Edits to a minibinder against a DUF5753 domain-containing protein

The target was a DUF5753 domain-containing protein from Streptosporangiaceae, possibly a single domain of it.

Target sequence: MAVLHPRRVAWEGARIFVVAAKSDAYPWLSENVGHYLGIMYQLQLSETRLRLQAETGAAAAETAYEEVGAWRARLDDLLDTHPGTASILTQLITETTARLP

Starting binder, 86 residues: MSRKEALELFEELVEPINQAKKESKGQLPEEVEEATEAKEALYEFLENADDLSEEEFEDKFYDHYDKLFDAHIELIRKYRALKAAQ

The two are predicted to dock like this:
């Protein structure tokens, strides 16, 4: 698999983390985020799930957009500080996508 | 990044932005204008980017996409704050 541009990895990671946060893929993603990225990111993913679960309809869609923006910023910072994480994030994106309907 | 992929990402934002503009109903004119300007800038970039290498295109695309998404988020945040105050 070709190495994705870091900014693309950050955006795709942000999108998939938010989509997966309310999905059946969440337990797998949460454990692997904690293992490979660390407990801080795992807790932040838990908060994303809780925020999305607290709302329905248009409000949930609006919250999802806010959470994607927050995750993009986090993943940009992660990739800026630790560029080698791009391959780990690419693998998480691929595996999470495969677990979504 | 292909041009088709970039257009798909752009189009995914157009409907939510149009919806947010409709729901604001003339409230938040500065935020609506910023989102509109960012949308038009990205559209113009996509129409005029044929001369760029893939790497240059992807870098510049994400510069525009970041601005558009941030403008959309700011519109949402302000609209939600207005609704909460009513």
């Amino acid at each position: 698999m070709a190495v994705l541009h870091p900014r693309r990895v950050a955006w795709e990671g942000a999108r998939i983390f938010v989509v997966a946060a309310k999905s059946d893929a969440y337990p797998w993603l949460s454990e692997n985020v904690g293992h490979y990225l660390g407990i801080m990111y795992q807790l932040q993913l838990s908060e994303t799930r809780l925020r999305l679960q607290a709302e329905t309809g248009a409000a949930a869609a609006e919250t999802a957009y806010e959470e994607v923006g927050a995750w993009r910023a986090r993943l940009d910072d992660l990739l800026d500080t630790h560029p080698g994480t791009a391959s780990i994030l690419t693998q998480l994106i691929t595996e999470t996508t495969a677990r979504l309907p | 990044m292909s041009r088709k992929e970039a257009l798909e990402l752009f189009e995914e934002l157009v409907e939510p932005i149009n919806q947010a503009k409709k729901e604001s109903k003339g409230q938040l004119p500065e935020e609506v204008e910023e989102a509109t300007e960012a949308k038009e800038a990205l559209y113009e970039f996509l129409e005029n980017a044929d001369d760029l290498s893939e790497e240059e295109f992807e870098d510049k695309f994400y510069d525009h996409y970041d601005k558009l998404f941030d403008a959309h988020i700011e519109l949402i945040r302000k609209y939600r704050a207005l609704k909460a105050a009513q």

The target's site was mostly helical. Trp11, Tyr65 and Val68 offered hydrophobic surface, Arg7, Arg8 and Arg72 supplied positive charge, and Glu55, Glu62 and Glu66 formed an acidic patch. The binder approached mainly through helix 3, with help from helix 1. All complexes described here were modelled, and the binding outcomes were predicted from them rather than measured.

1. F69L shortened a helix 3 residue that rested against target Trp11, Tyr65, Val68 and Gly69. Predicted affinity decreased relative to the starting design. The mutant could not be placed reliably on the target, but leucine may have covered this broad patch less well than an aromatic ring.

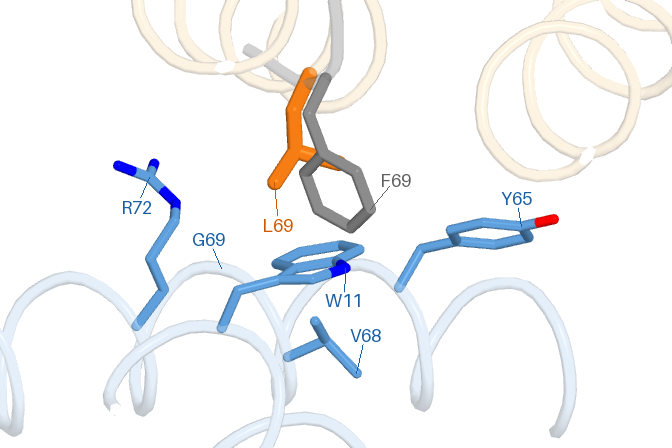
F69L beside target Trp11, Tyr65 and Val68, with the old side chain gray, the new one orange and target residues blue. Each close-up shows one of several predicted models, with close polar atoms joined by dashes; the text counts only contacts that most of the models share.

2. R80W replaced the helix 3 arginine that formed salt bridges with target Glu55, Glu62 and Glu66 and a hydrogen bond with Thr63. The predicted effect was negative. The binding geometry became uncertain, plausibly because neutral tryptophan could not balance the clustered carboxylates.

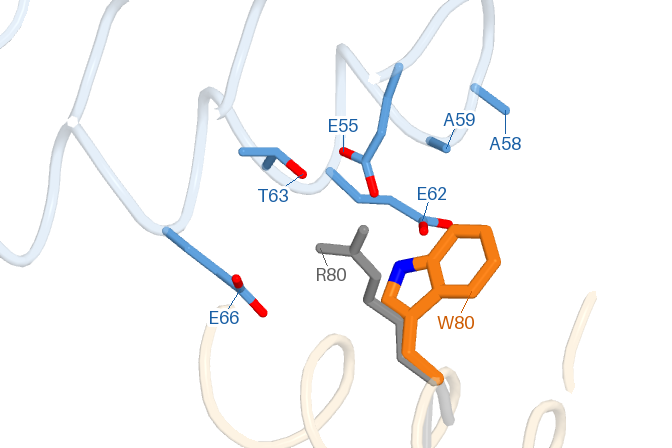
R80W overlaid on the earlier design's pose, near target Glu55, Glu62, Thr63 and Glu66.

3. D59T, Y62F, I76R and R77Y all fell on helix 3. Binder Tyr62 had lain against target Arg7, Arg8 and Trp11, and Ile76 against target Glu62 and Tyr65; the other two made only glancing contact. The mutant was expected to be a weaker binder. Without a dependable model of the complex, no single edit could be blamed.

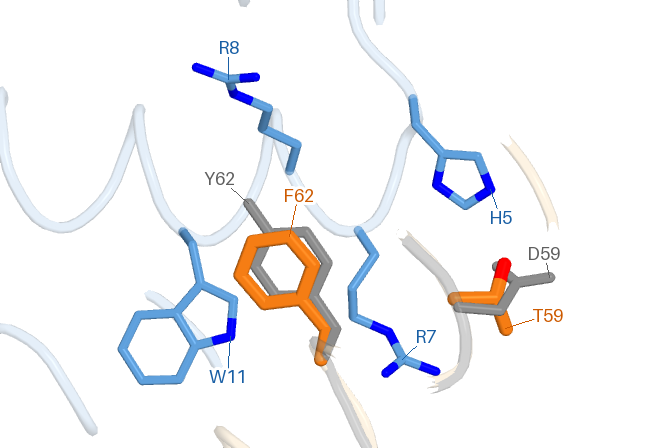
Y62F and D59T with target His5, Arg7, Arg8 and Trp11.

4. E5R, Y62H, D66N and F69Y altered both binder aromatics already tried, along with the acids paired with target Arg8 and Arg7. Predicted affinity decreased sharply, leaving the starting design as the current lead. New contacts could not be assigned, though removing acids and adding an arginine near target arginines was probably unfavorable.

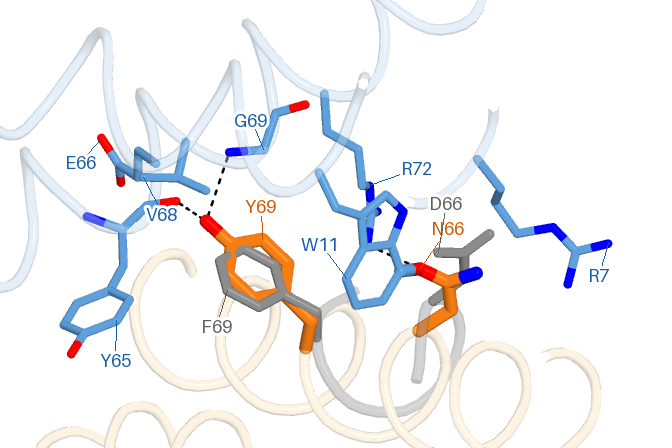
F69Y and D66N with target Arg7, Trp11, Tyr65 and Arg72.

5. E23K reversed the charge of a helix 1 glutamate lying near target Glu62. The mutant was expected to be a much stronger binder and became the current lead. Lys23 formed a salt bridge with target Glu62, while binder Arg80 traded packing on that residue for a hydrogen bond to the target's Ala59 backbone. Turning repulsion into attraction likely explained the large gain.

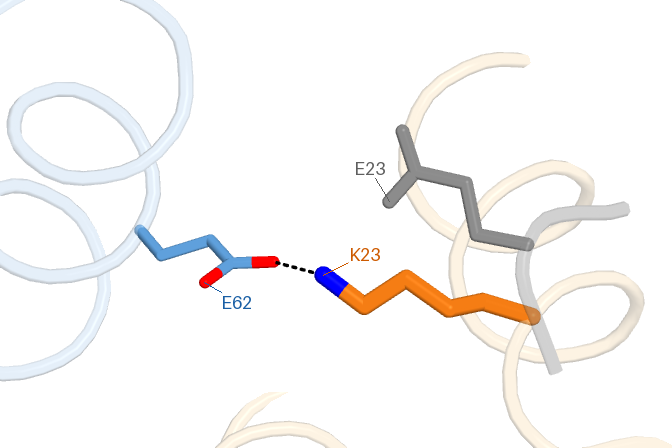
E23K with target Glu62.

6. L13E, D66E, D70H and H72V came together. Binder Asp66 had engaged target Arg7 and Trp11, Asp70 had grazed target Arg72, and His72 had leaned on target Tyr65, which binder Leu13 only brushed. The predicted effect was strongly negative. Binder Glu66 and Val72 kept the old contacts, Glu13 hydrogen-bonded to target Tyr65, and His70 found no lasting partner. Contacts with target His5 and a backbone hydrogen bond with Arg7 disappeared, which may have contributed, but the cause was not isolated.

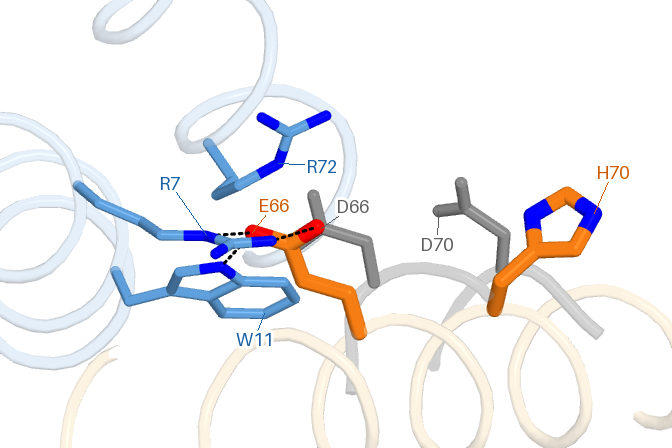
D66E and D70H with target Arg7, Trp11 and Arg72.

7. Y62Q removed the helix 3 tyrosine that spanned target Arg7, Arg8 and Trp11 and made a backbone hydrogen bond with Arg7. Predicted affinity decreased. Glutamine retained only the Trp11 contact, suggesting that the ring's broad face helped it reach both arginines.

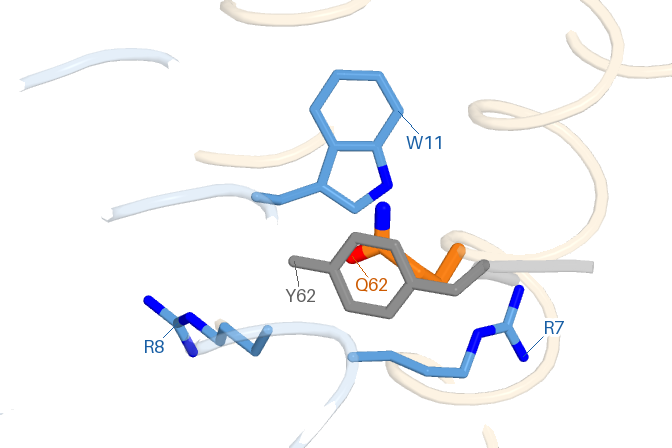
Y62Q with target Arg7, Arg8 and Trp11.

8. F69V put a small branched residue where phenylalanine covered target Trp11, Tyr65 and Val68. The mutant was expected to be a weaker binder. Valine reached Trp11 alone and, like leucine, seemed too small for the patch.

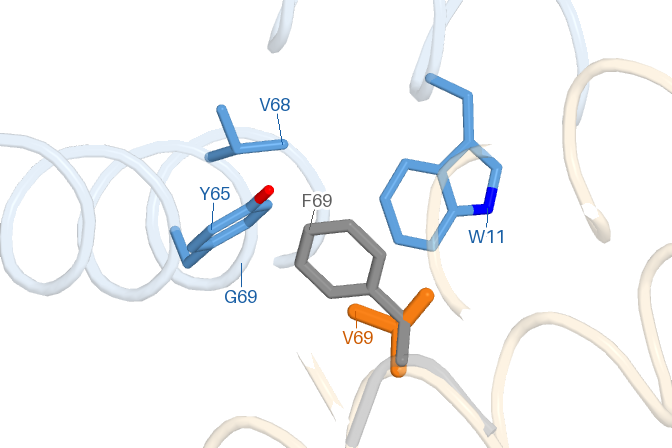
F69V with target Trp11, Tyr65, Val68 and Gly69.

9. E5D, E58K, D63L and Y65F changed binder residues that contacted target Arg8, His5, Arg7 and Trp11, respectively. Predicted affinity decreased greatly. The binder shifted, and although its Phe65 still met target Trp11, the salt bridges from positions 5 and 63 were gone and Lys58 sat near target Arg8. A poorer charge match was the likely reason.

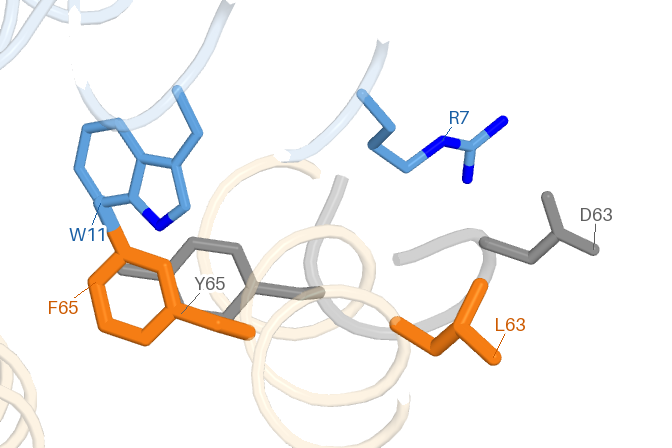
Y65F and D63L with target Arg7 and Trp11.

10. D66E, now alone, lengthened the helix 3 acid that paired with target Arg7 and both touched and hydrogen-bonded to Trp11. The predicted effect was positive, and the edit joined E23K in the current lead. Glutamate gave up the hydrogen bond but bridged target Arg7 and Arg72, probably thanks to its extra methylene. The accompanying edits in mutant 6 had apparently masked this benefit.

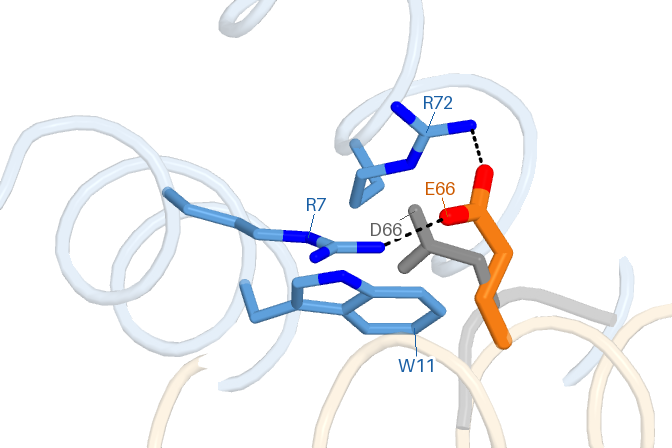
D66E with target Arg7, Trp11 and Arg72.

11. P16A, Q19A, E30D and I73V spanned all three helices. Binder Pro16 had touched target Tyr65, and Ile73 had touched target Tyr65 and Glu66; the others lacked stable contacts. Predicted affinity was essentially unchanged, and the edits were not kept. Ala16 and Val73 held the same partners, suggesting that smaller side chains sufficed there.

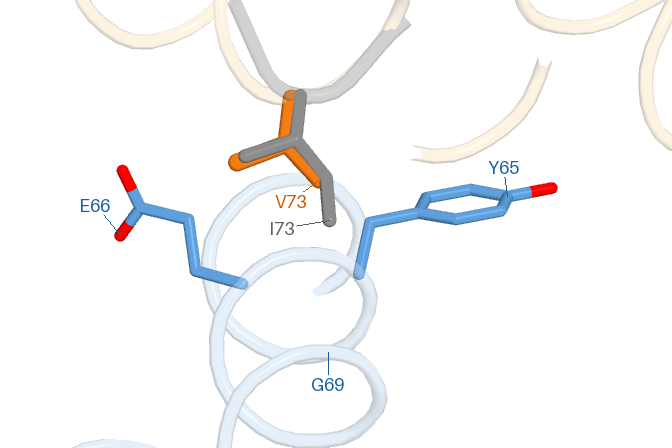
I73V with target Tyr65, Glu66 and Gly69.

12. I76V trimmed a helix 3 residue nestled against target Glu62, Tyr65 and Glu66. The predicted effect was negative. Valine touched only Glu62, and binder Arg77 lost its salt bridge to target Glu66. Here, isoleucine's additional carbon appeared to provide useful reach.

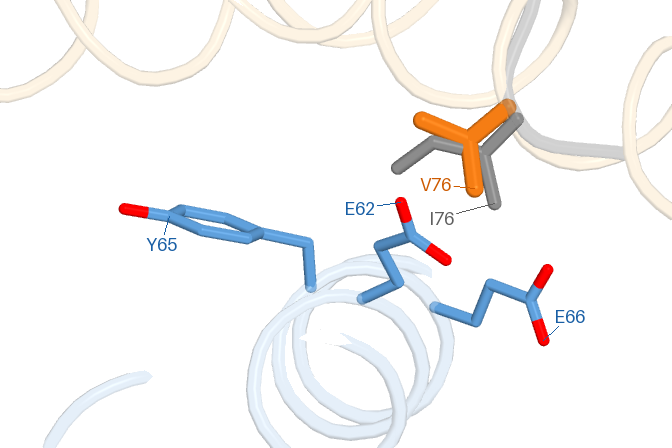
I76V with target Glu62, Tyr65 and Glu66.

13. M1I changed the binder's first residue, which only skimmed target Arg8. The predicted effect was neutral, and the current lead stood. Isoleucine was equally peripheral, and binder Glu58 lost its contacts with target Arg8 at no evident cost.

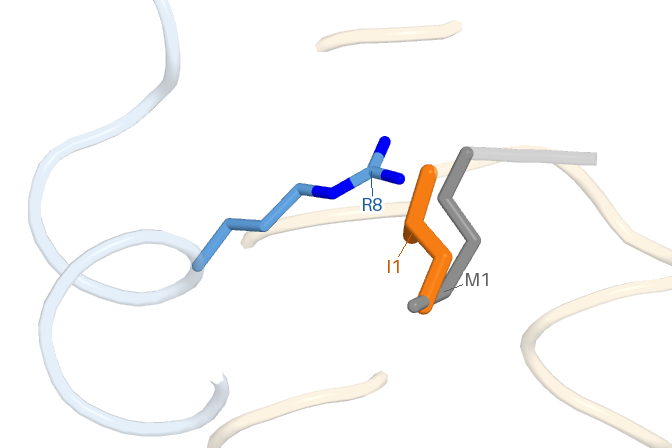
M1I with target Arg8.

14. E5W, F69Y, H72M and I76L replaced an acid paired with target Arg8 and three residues surrounding target Tyr65. The mutant was expected to be a weaker binder. Binder Trp5 hydrogen-bonded to target Glu12, and Tyr69 to the target's Tyr65 backbone. However, salt bridges from binder positions 5, 23, 58 and 77 vanished, perhaps outweighing those additions.

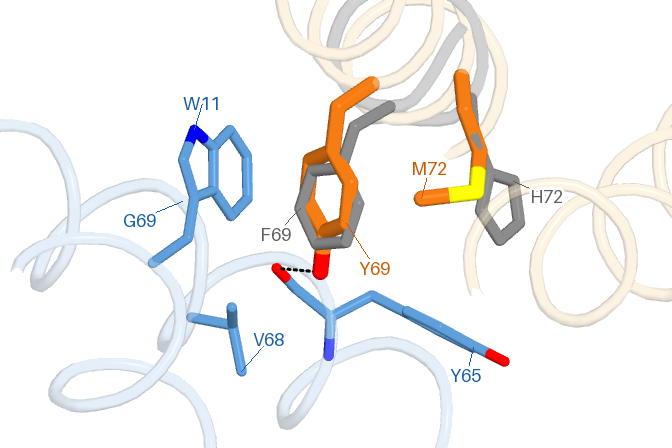
F69Y and H72M with target Trp11, Tyr65 and Val68.

15. N18K and E40Q, which lay outside the interface, accompanied I73V and R77K on helix 3. Binder Ile73 had contacted target Tyr65 and Glu66, and Arg77 had formed a salt bridge with the latter. Predicted affinity increased, and all four edits entered the current lead. Val73 kept its partners, while Lys77 lay against target Glu66 without the bridge. The contacts did not explain the gain.

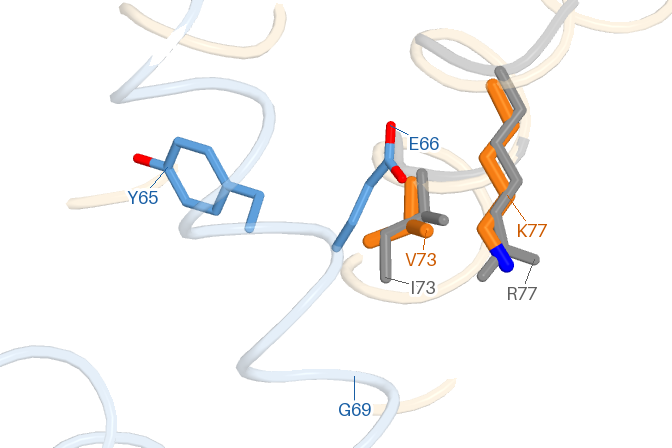
I73V and R77K with target Tyr65, Glu66 and Gly69.

16. E58D shortened a helix 3 acid paired with target Arg8. Predicted affinity stayed about level, so the edit was dropped. Asp58 settled against target His5 instead, and hydrogen bonds gained by binder Asp59 and Tyr62 may have offset the missing bridge.

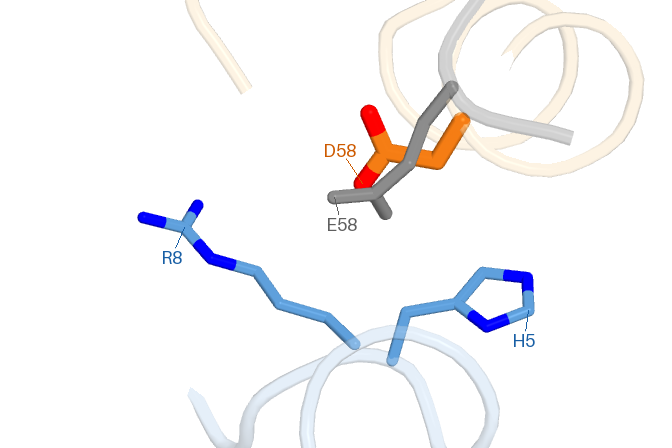
E58D with target His5 and Arg8.

17. D59E extended the neighboring binder acid, which had a backbone hydrogen bond with target Arg7. The mutant was expected to bind about as well as the current lead and was not adopted. Glu59 formed a salt bridge with the same arginine, apparently an even exchange.

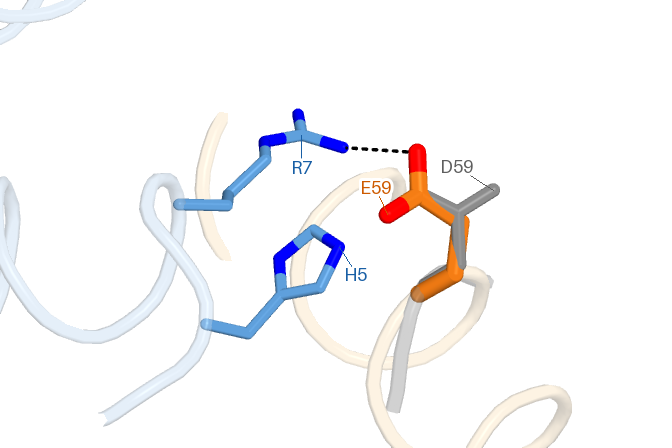
D59E with target His5 and Arg7.

18. E5D by itself shortened the helix 1 acid that bridged to target Arg8. The predicted effect was neutral, and Glu5 was retained. Aspartate made no persistent contact, but gains elsewhere with target His5 and Arg7 may have compensated. This edit alone was therefore unlikely to explain mutant 9.

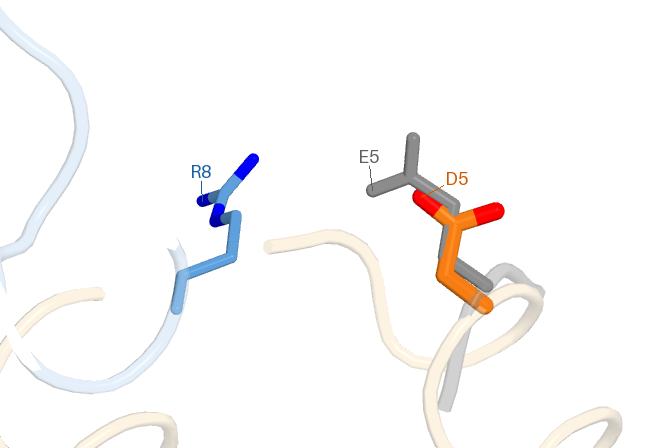
E5D with target Arg8.

19. G26I, E34K, D59N and Y79R changed three binder residues with no regular target partner, plus Asp59 with its backbone hydrogen bond to target Arg7. Predicted affinity was about the same, and the current lead stayed. Binder Arg79 gained a salt bridge to target Glu62 while Asn59 only grazed target His5 and Arg7, changes that possibly cancelled.

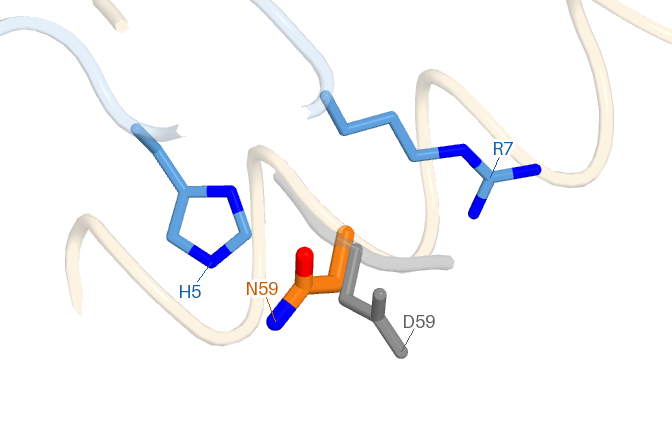
D59N with target His5 and Arg7.

The best design was mutant 15, carrying N18K, E23K, E40Q, D66E, I73V and R77K. Its interface was modelled with confidence, and it was expected to be a much stronger binder than the starting design.

Final sequence: MSRKEALELFEELVEPIKQAKKKSKGQLPEEVEEATEAKQALYEFLENADDLSEEEFEDKFYDHYEKLFDAHVELIKKYRALKAAQ

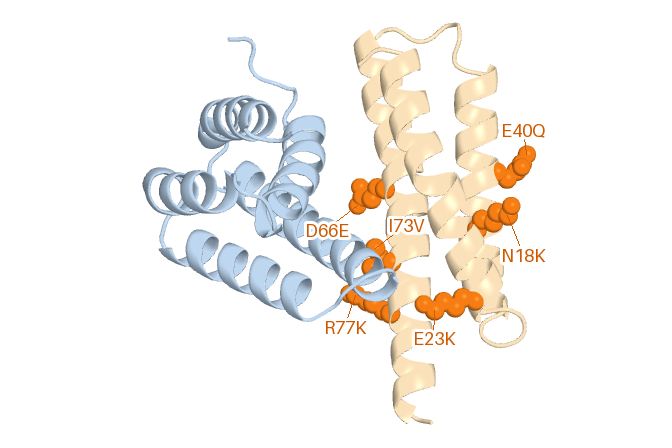
The final complex, with the target pale blue, the binder pale orange and side chains that differ from the start as orange spheres.

Overall, the predictions favored a binder with a well-packed center and complementary charges on either side. The target's acidic patch was best met by positive residues, Lys23 and Arg80. Its arginines favored acids, particularly a glutamate at binder position 66 long enough to reach both target Arg7 and Arg72. Binder Glu5, Glu58, Asp59 and Asp63 lined the same basic region, and either acid was tolerated at positions 5, 58 and 59.

In the center, the predictions favored large aromatics, binder Tyr62 and Phe69, against target Trp11, and isoleucine at binder position 76 against target Tyr65. Valine sufficed at position 73. The changes to avoid were shrinking binder residues 62, 69 or 76, replacing Arg80 with a bulky neutral residue, removing several acids facing the target's arginines, and placing like charges beside either charged patch.